# A minibinder against a bacterial metallo-beta-lactamase domain-containing protein

The target was a bacterial metallo-beta-lactamase domain-containing protein.

Target sequence: MNVVPLHACNDGEGAVPLTGAGNWTWLIPGRVPTLIDAGVGLPRHLDALESALRGVRLANVLVTHGHSDHASGAAAVAVRMPEVRFLKMPWPERDHRWPVSWERIGDGDRIEAGEGALTAIHTPGHAPDHLCFWDARSRTLFGGDLLIDGSSVSIPATRGGDLGAYLASLERVLALDPVRVLPAHGRVIDRPAVLLRASIARRRERERQILELLAPGAIDLDAIVTRLYAGLRESLVPHARDTVLAHLLKLERERRAARDGEAWHIMEP

Starting binder: MKTPEELAKMILEEDEKAVEMLDKIIFNEMDNDDDIDEVKKYIKENYGVEDPDEVVYLAYDVYKFGVNKIIDD

Folding the sequences together gives this model.
Amino acid sequence: MNVVPLHACNDGEGAVPLTGAGNWTWLIPGRVPTLIDAGVGLPRHLDALESALRGVRLANVLVTHGHSDHASGAAAVAVRMPEVRFLKMPWPERDHRWPVSWERIGDGDRIEAGEGALTAIHTPGHAPDHLCFWDARSRTLFGGDLLIDGSSVSIPATRGGDLGAYLASLERVLALDPVRVLPAHGRVIDRPAVLLRASIARRRERERQILELLAPGAIDLDAIVTRLYAGLRESLVPHARDTVLAHLLKLERERRAARDGEAWHIMEP
Amino acid sequence: MKTPEELAKMILEEDEKAVEMLDKIIFNEMDNDDDIDEVKKYIKENYGVEDPDEVVYLAYDVYKFGVNKIIDD
Repeated sequence: MNVVPLHACNDGEGAVPLTGAGNWTWLIPGRVPTLIDAGVGLPRHLDALESALRGVRLANVLVTHGHSDHASGAAAVAVRMPEVRFLKMPWPERDHRWPVSWERIGDGDRIEAGEGALTAIHTPGHAPDHLCFWDARSRTLFGGDLLIDGSSVSIPATRGGDLGAYLASLERVLALDPVRVLPAHGRVIDRPAVLLRASIARRRERERQILELLAPGAIDLDAIVTRLYAGLRESLVPHARDTVLAHLLKLERERRAARDGEAWHIMEP
Repeated sequence: MKTPEELAKMILEEDEKAVEMLDKIIFNEMDNDDDIDEVKKYIKENYGVEDPDEVVYLAYDVYKFGVNKIIDD
């Protein structure tokens, strides 16, 4: 599959190809020119997109999920390219923030892109509407925020995140066996199975640590955070709380932990 | 004159108050306009930046990787 990386320029000057901060958007040129993610509306990104299209009209924008760094550029694309279709899985609580006509797509949908088609794969966990887009011919996955090489993906338990779903999504993609992943952030992932297994293992180790803290008896969320994150800056405490809560909620659904007021405790199977 | 990138990097390295504001907008994933406006106003007023948007979004994107690593090990 022919893919043109277009940085959203939300890291500043001269987009760092494939290894920089900020967002990548991915143009698939051909008969059905298709952009993966919308960027943030910066003119340099839109100019680069128009240049890469070489006078051919953009047909589709596929948005991996409804976070602002992926979806907020949709309105600016629509101004420049008023006939473009915008496609994402619905996230009703957030989609109104970006005022384009969103066409609904979901798990298993096939979307014409470039010279072929992509399959949408529902990969919730980071966000409830998160889609990867799969090209079976090249075994390339457009991964959005499922994976970032060299960093972790947030699982915001209080804002639509779900760690159990995230781990199931990673297992589903591992079984798909992509030869590369094109992420929304950071470098191209050339050995996806290695990173997928490492990401799963890291979350399971953190969960093991939490279970060890529950083992002696009931403990509240803030005490768990204090023990796991000694010396953490106060402004980062909410991030740590959300990460620990994501594990506790997963364990609760599995009937391995329960809460009684503010305290959490091990549950008998 | 500093580019937006140079200013964002300097802020992240040297301005603990701005970093604390950025911690909040990273937590909310840019979903709270009041928190975003607060850090924009701070940067405009303290660094004399006429249009703080690019500096804030650059600082957010650069620093977001660091926060994720701190929290998740």

All structures and outcomes were computed rather than measured, with each effect judged by comparing predicted interfaces.

## Round 1: E to L at position 29

This swap was predicted to weaken binding sharply. The binder's loop residue E29 had rested against target H67 and hydrogen-bonded to S154. Leucine cannot make that bond, which may explain why the variant could not be placed reliably. The starting design remained the parent.

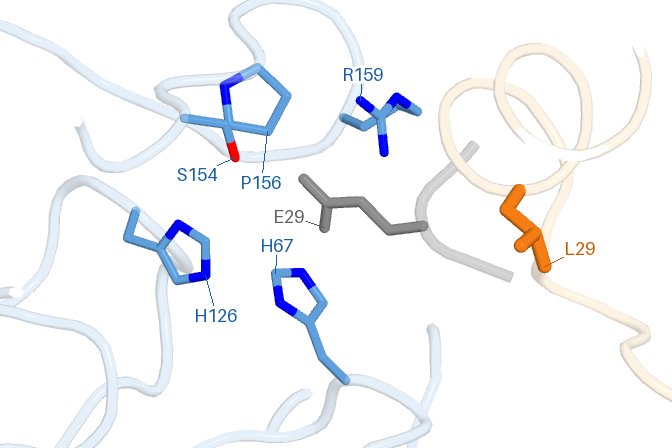
E to L at position 29 near target H67, S154 and R159, with the old side chain gray, the new one orange and target residues blue. Each close-up shows one of several predicted models, with close polar atoms joined by dashes; some don't hold up in repeat predictions, and the text doesn't count them.

## Round 2: D to Q at position 61

Predicted affinity rose, and the variant became the parent. In binder helix 4, D61 had only touched target G22. Q61 lay against C9 and N23 and hydrogen-bonded to D69 and H185. Longer, neutral and able to donate hydrogen bonds, glutamine probably suited the acidic neighbor better.

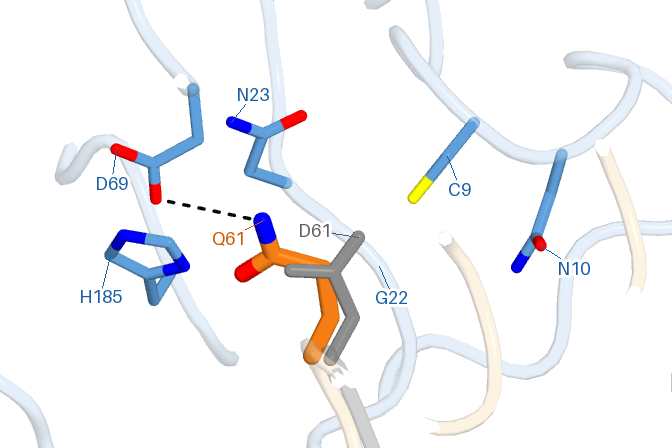
D to Q at position 61, with target C9, G22, N23, D69 and H185.

## Round 3: D to N at position 72

The swap was expected to enhance affinity and was carried forward. Late in helix 4, D72 had touched target S152 and formed a salt bridge with R203, whereas N72 hydrogen-bonded to T243. Binder D33 also paired with target R97, and binder D73 reached R202. These gains apparently outweighed the lost bridge.

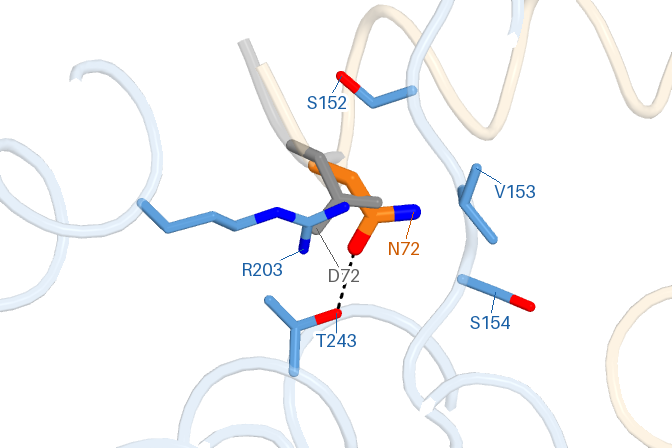
D to N at position 72, with target S152, R203 and T243.

## Round 4: V to A at position 19, Y to F at 63, I to M at 71

Predicted affinity fell steeply, and the parent stayed. Binder V19 had merely grazed target R233, while Y63 hydrogen-bonded to it through a hydroxyl that phenylalanine lacks. Binder I71 had nestled among target Y229, L232, H239 and A240, where flexible methionine might fit less well. The variant had no dependable pose, and the cause could not be isolated.

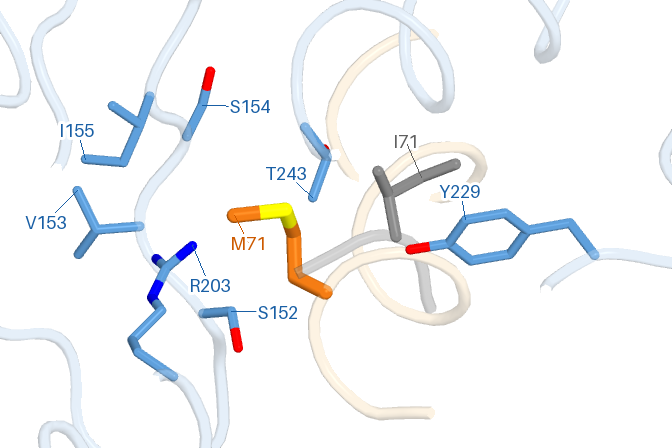
I to M at position 71, with target residues including R203, Y229 and T243.

## Round 5: I to M at position 26, F to V at 27, D to Q at 31

Together these were predicted to diminish binding greatly and were dropped. In helix 2, I26 had brushed target H239, and F27 had covered P238 and H239. Their replacements only skimmed R159. Loop residue D31 had formed salt bridges with target R94 and R97, but Q31 scarcely reached R97. The binder shifted and its D23 lost target R233 and S235, suggesting that the ring, the charge or both had anchored the pose.

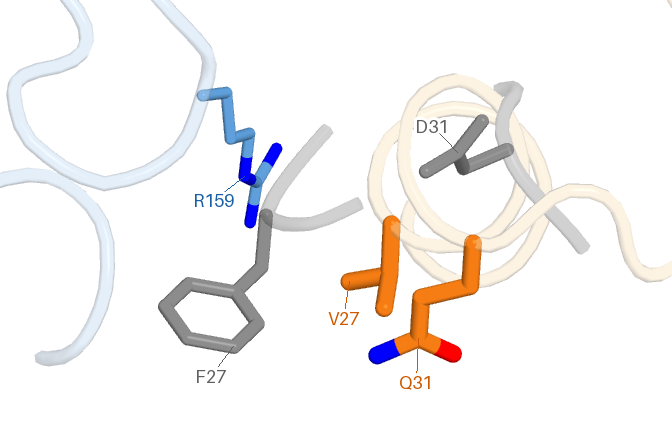
F to V at position 27 and D to Q at 31 near target R159, with the old binder laid onto the new pose.

## Round 6: K to F at position 9, V to E at 62, I to K at 70

This set was predicted to strengthen binding and became the parent. In helix 1, K9 had made glancing contact with target V16 and P17, whereas F9 settled onto both and onto L18, a natural surface for a nonpolar ring. Binder E62 kept valine's contact with target L18 and added hydrogen bonds to T19, including its backbone. Position 70 stayed peripheral. The first two swaps were plausible contributors, though neither was isolated here.

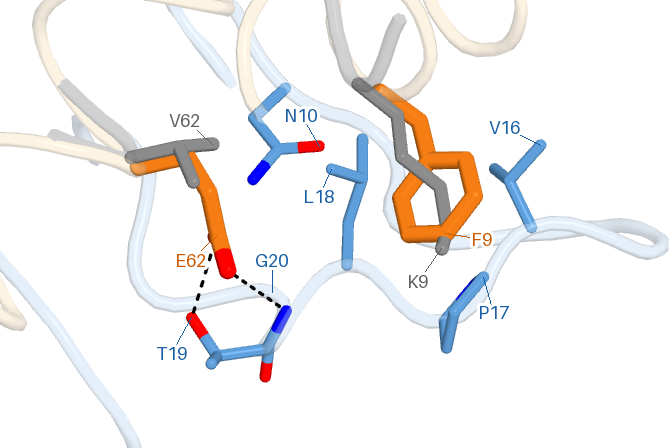
V to E at position 62 and K to F at 9, with target V16, P17, L18 and T19.

## Round 7: F to K at position 9, F to L at 27, F to E at 65

A large fall in predicted affinity left the parent in place. Binder K9 held no lasting contact, and L27 kept target P238 and H239 but lost D242. In helix 4, F65 had lain against target A21, I148, G150 and S151, while E65 retained only S151. Each removed ring cost contact, so the penalty may have been shared.

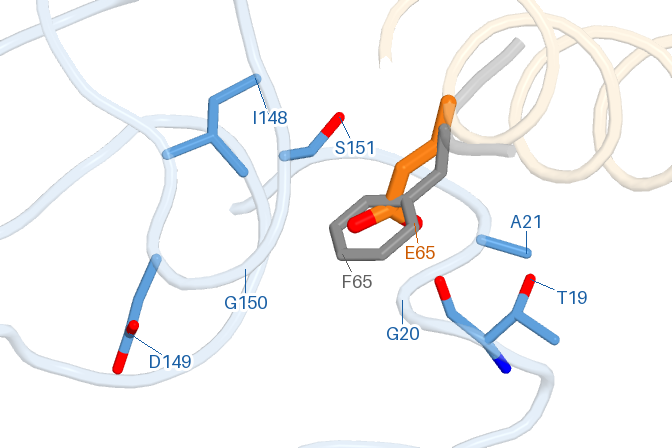
F to E at position 65, with target A21, I148, G150 and S151.

## Round 8: D to N at position 31, Y to F at 57, N to E at 72

The combination was expected to reduce affinity markedly and was not kept. Binder N31 hydrogen-bonded to target R97 but gave up the salt bridge with R94. In helix 4, F57 kept target C9 and V40 but lost L42. Binder E72 retained the bond to target T243 and restored a bridge with R203, which was not enough to rescue the set.

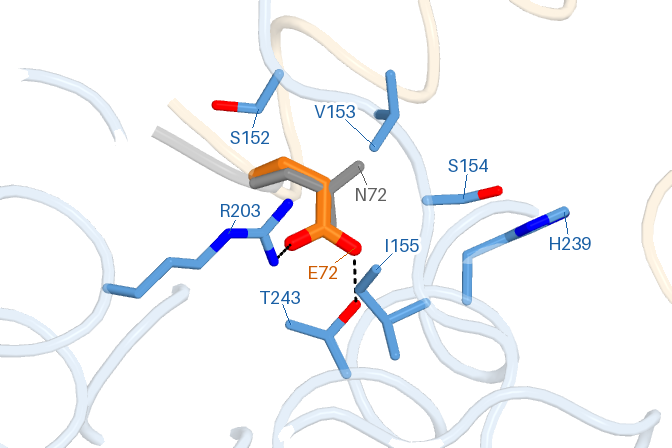
N to E at position 72, with target S152, S154, R203 and T243.

## Round 9: K to Q at position 69

Predicted affinity was essentially unchanged, so the parent stood. Both binder residues touched target S151 and bonded to it through their own backbone, which probably explains the tolerance. Glutamine's extra hydrogen bond to the backbone of G150 brought no evident benefit.

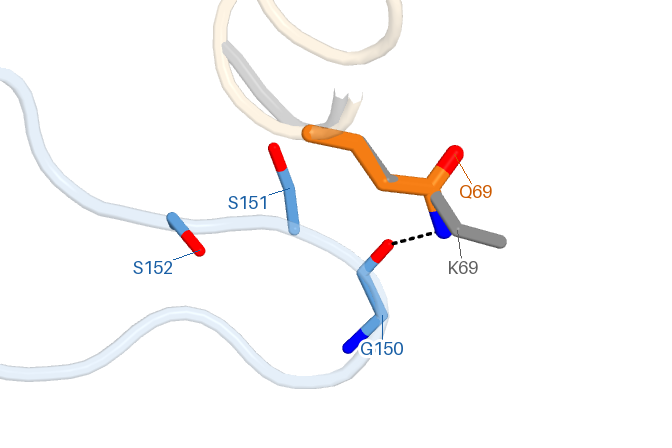
K to Q at position 69, with target G150, S151 and S152.

## Round 10: E to L at position 62

The swap was predicted to weaken binding and was discarded. Binder L62 touched target A21 instead of L18 and T19, and could not reproduce glutamate's hydrogen bonds. Helix 1 also lost contacts with target V16 and R44. Polar attachment to T19 thus appeared to help seat this region.

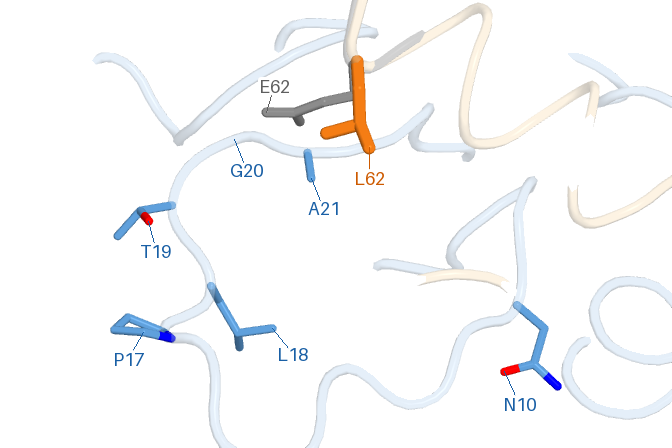
E to L at position 62, with target L18, T19 and A21.

## Round 11: M to E at position 30, L to A at 58, F to W at 65

These swaps were predicted to boost binding and formed the new parent. Loop residue M30 had lain against target S68 and D69. E30 instead met W91, R94 and R159, forming a salt bridge with the last. In helix 4, the smaller A58 kept target N10 but released C9. Binder W65 preserved phenylalanine's contacts and extended to target T19, D149, H185 and G186. The larger ring and new charge pair may both have helped, although binder D31 lost its bridge to R94.

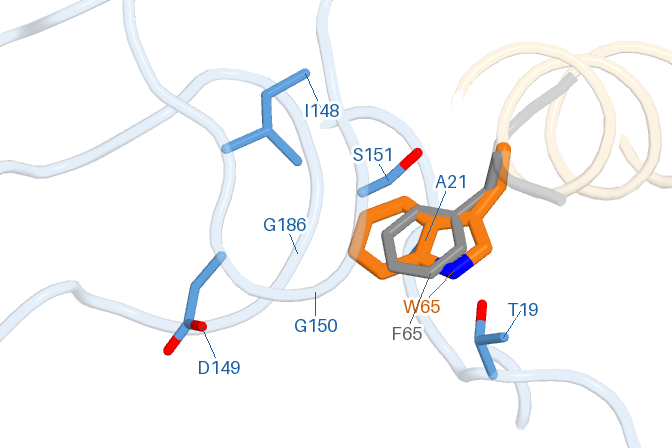
F to W at position 65, with target T19, A21, I148 to S151 and G186.

## Round 12: D to H at position 31

Predicted affinity fell sharply, and the parent was retained. Binder H31 lay against target S68, abandoning aspartate's salt bridge with R97, and nearby binder E29 lost target H67 and S68. Since Q and N at position 31 had also belonged to unfavorable sets, the negative charge probably helped position this loop.

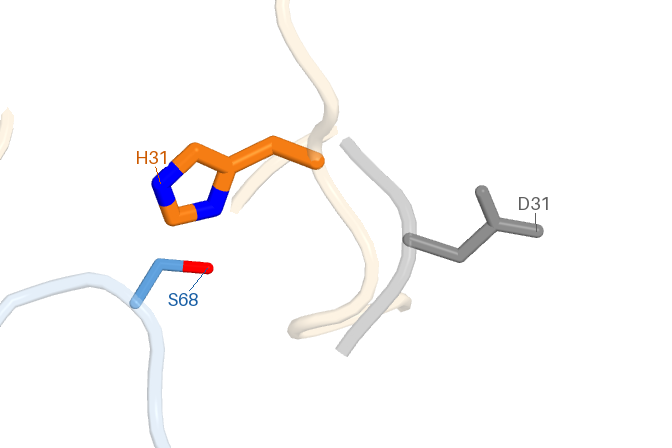
D to H at position 31 near target S68, with the old binder laid onto the new pose.

## Round 13: E to H at position 30, Y to D at 57, I to K at 71

This trio was expected to reduce affinity severely and was set aside. It removed binder E30's pairing with target R159, Y57's ring from C9, V40 and L42, and I71's nonpolar fit against Y229, L236, H239 and A240. Placing charges on those last two surfaces was plausibly costly, but no trustworthy pose emerged to confirm it.

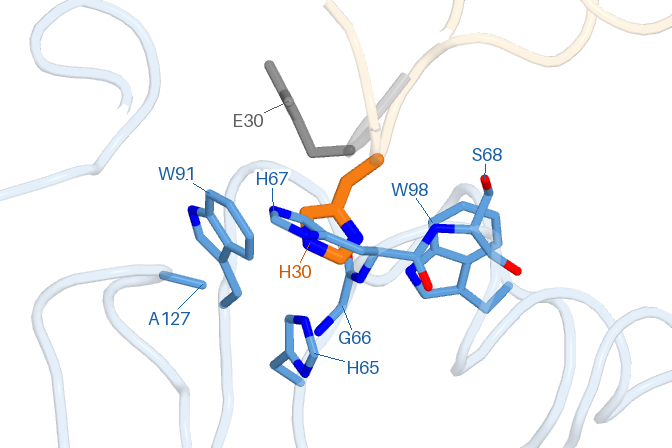
E to H at position 30 near target H67, S68, W91 and W98, with the variant laid onto the earlier design's pose.

## Round 14: E to K at position 5, F to Y at 27, Y to F at 57

Binding was predicted to stay about the same, and the parent held. In helix 1, K5 gave up glutamate's salt bridge with target R44 but also its like-charge approach to D11, and hydrogen-bonded to N10. Binder Y27 added hydrogen bonds to target R159 and D242, while F57 kept tyrosine's contacts. Both rings seemed tolerated, though opposing effects could have cancelled.

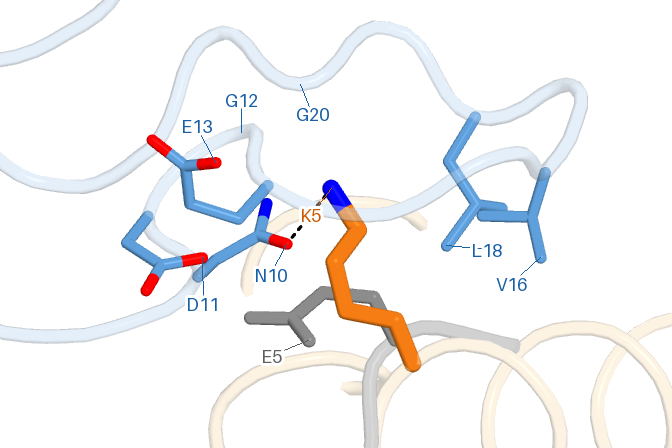
E to K at position 5, with target N10, D11, V16 and L18.

## The best design

The round 11 design was best, with a confidently modelled interface and far higher predicted affinity than the start. It carried binder F9, E30, A58, Q61, E62, W65, K70 and N72.

Final binder: MKTPEELAFMILEEDEKAVEMLDKIIFNEEDNDDDIDEVKKYIKENYGVEDPDEVVYAAYQEYKWGVNKKIND

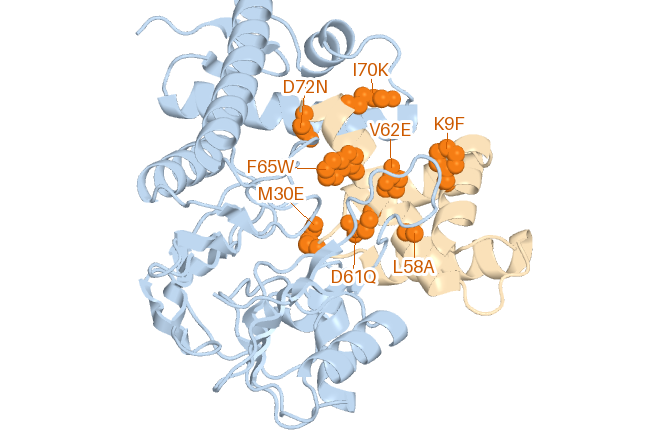
The whole final complex, with the target pale blue, the binder pale orange and side chains that differ from the start as orange spheres.

## What this target wants

Single swaps gave the clearest guidance. The predictions favored binder Q61 bonding to target D69 and H185, E62 bonding to T19, and neutral N72 at T243. In the binder's loop, they favored E29 beside target H67 and acidic D31 facing R97.

Grouped swaps pointed, less certainly, to rings at binder position 9 against target V16 to L18, at 27 against P238 and H239, at 57 against C9, V40 and L42, and at 65 between A21 and I148 to S151. They also supported nonpolar binder I71 near target Y229 and acidic binder E30 facing R159.

The predictions argued against leucine at binder positions 29 or 62, neutralizing 31, and replacing those rings or I71 with small or charged side chains. Added hydrogen bonds or salt bridges did not guarantee higher predicted affinity.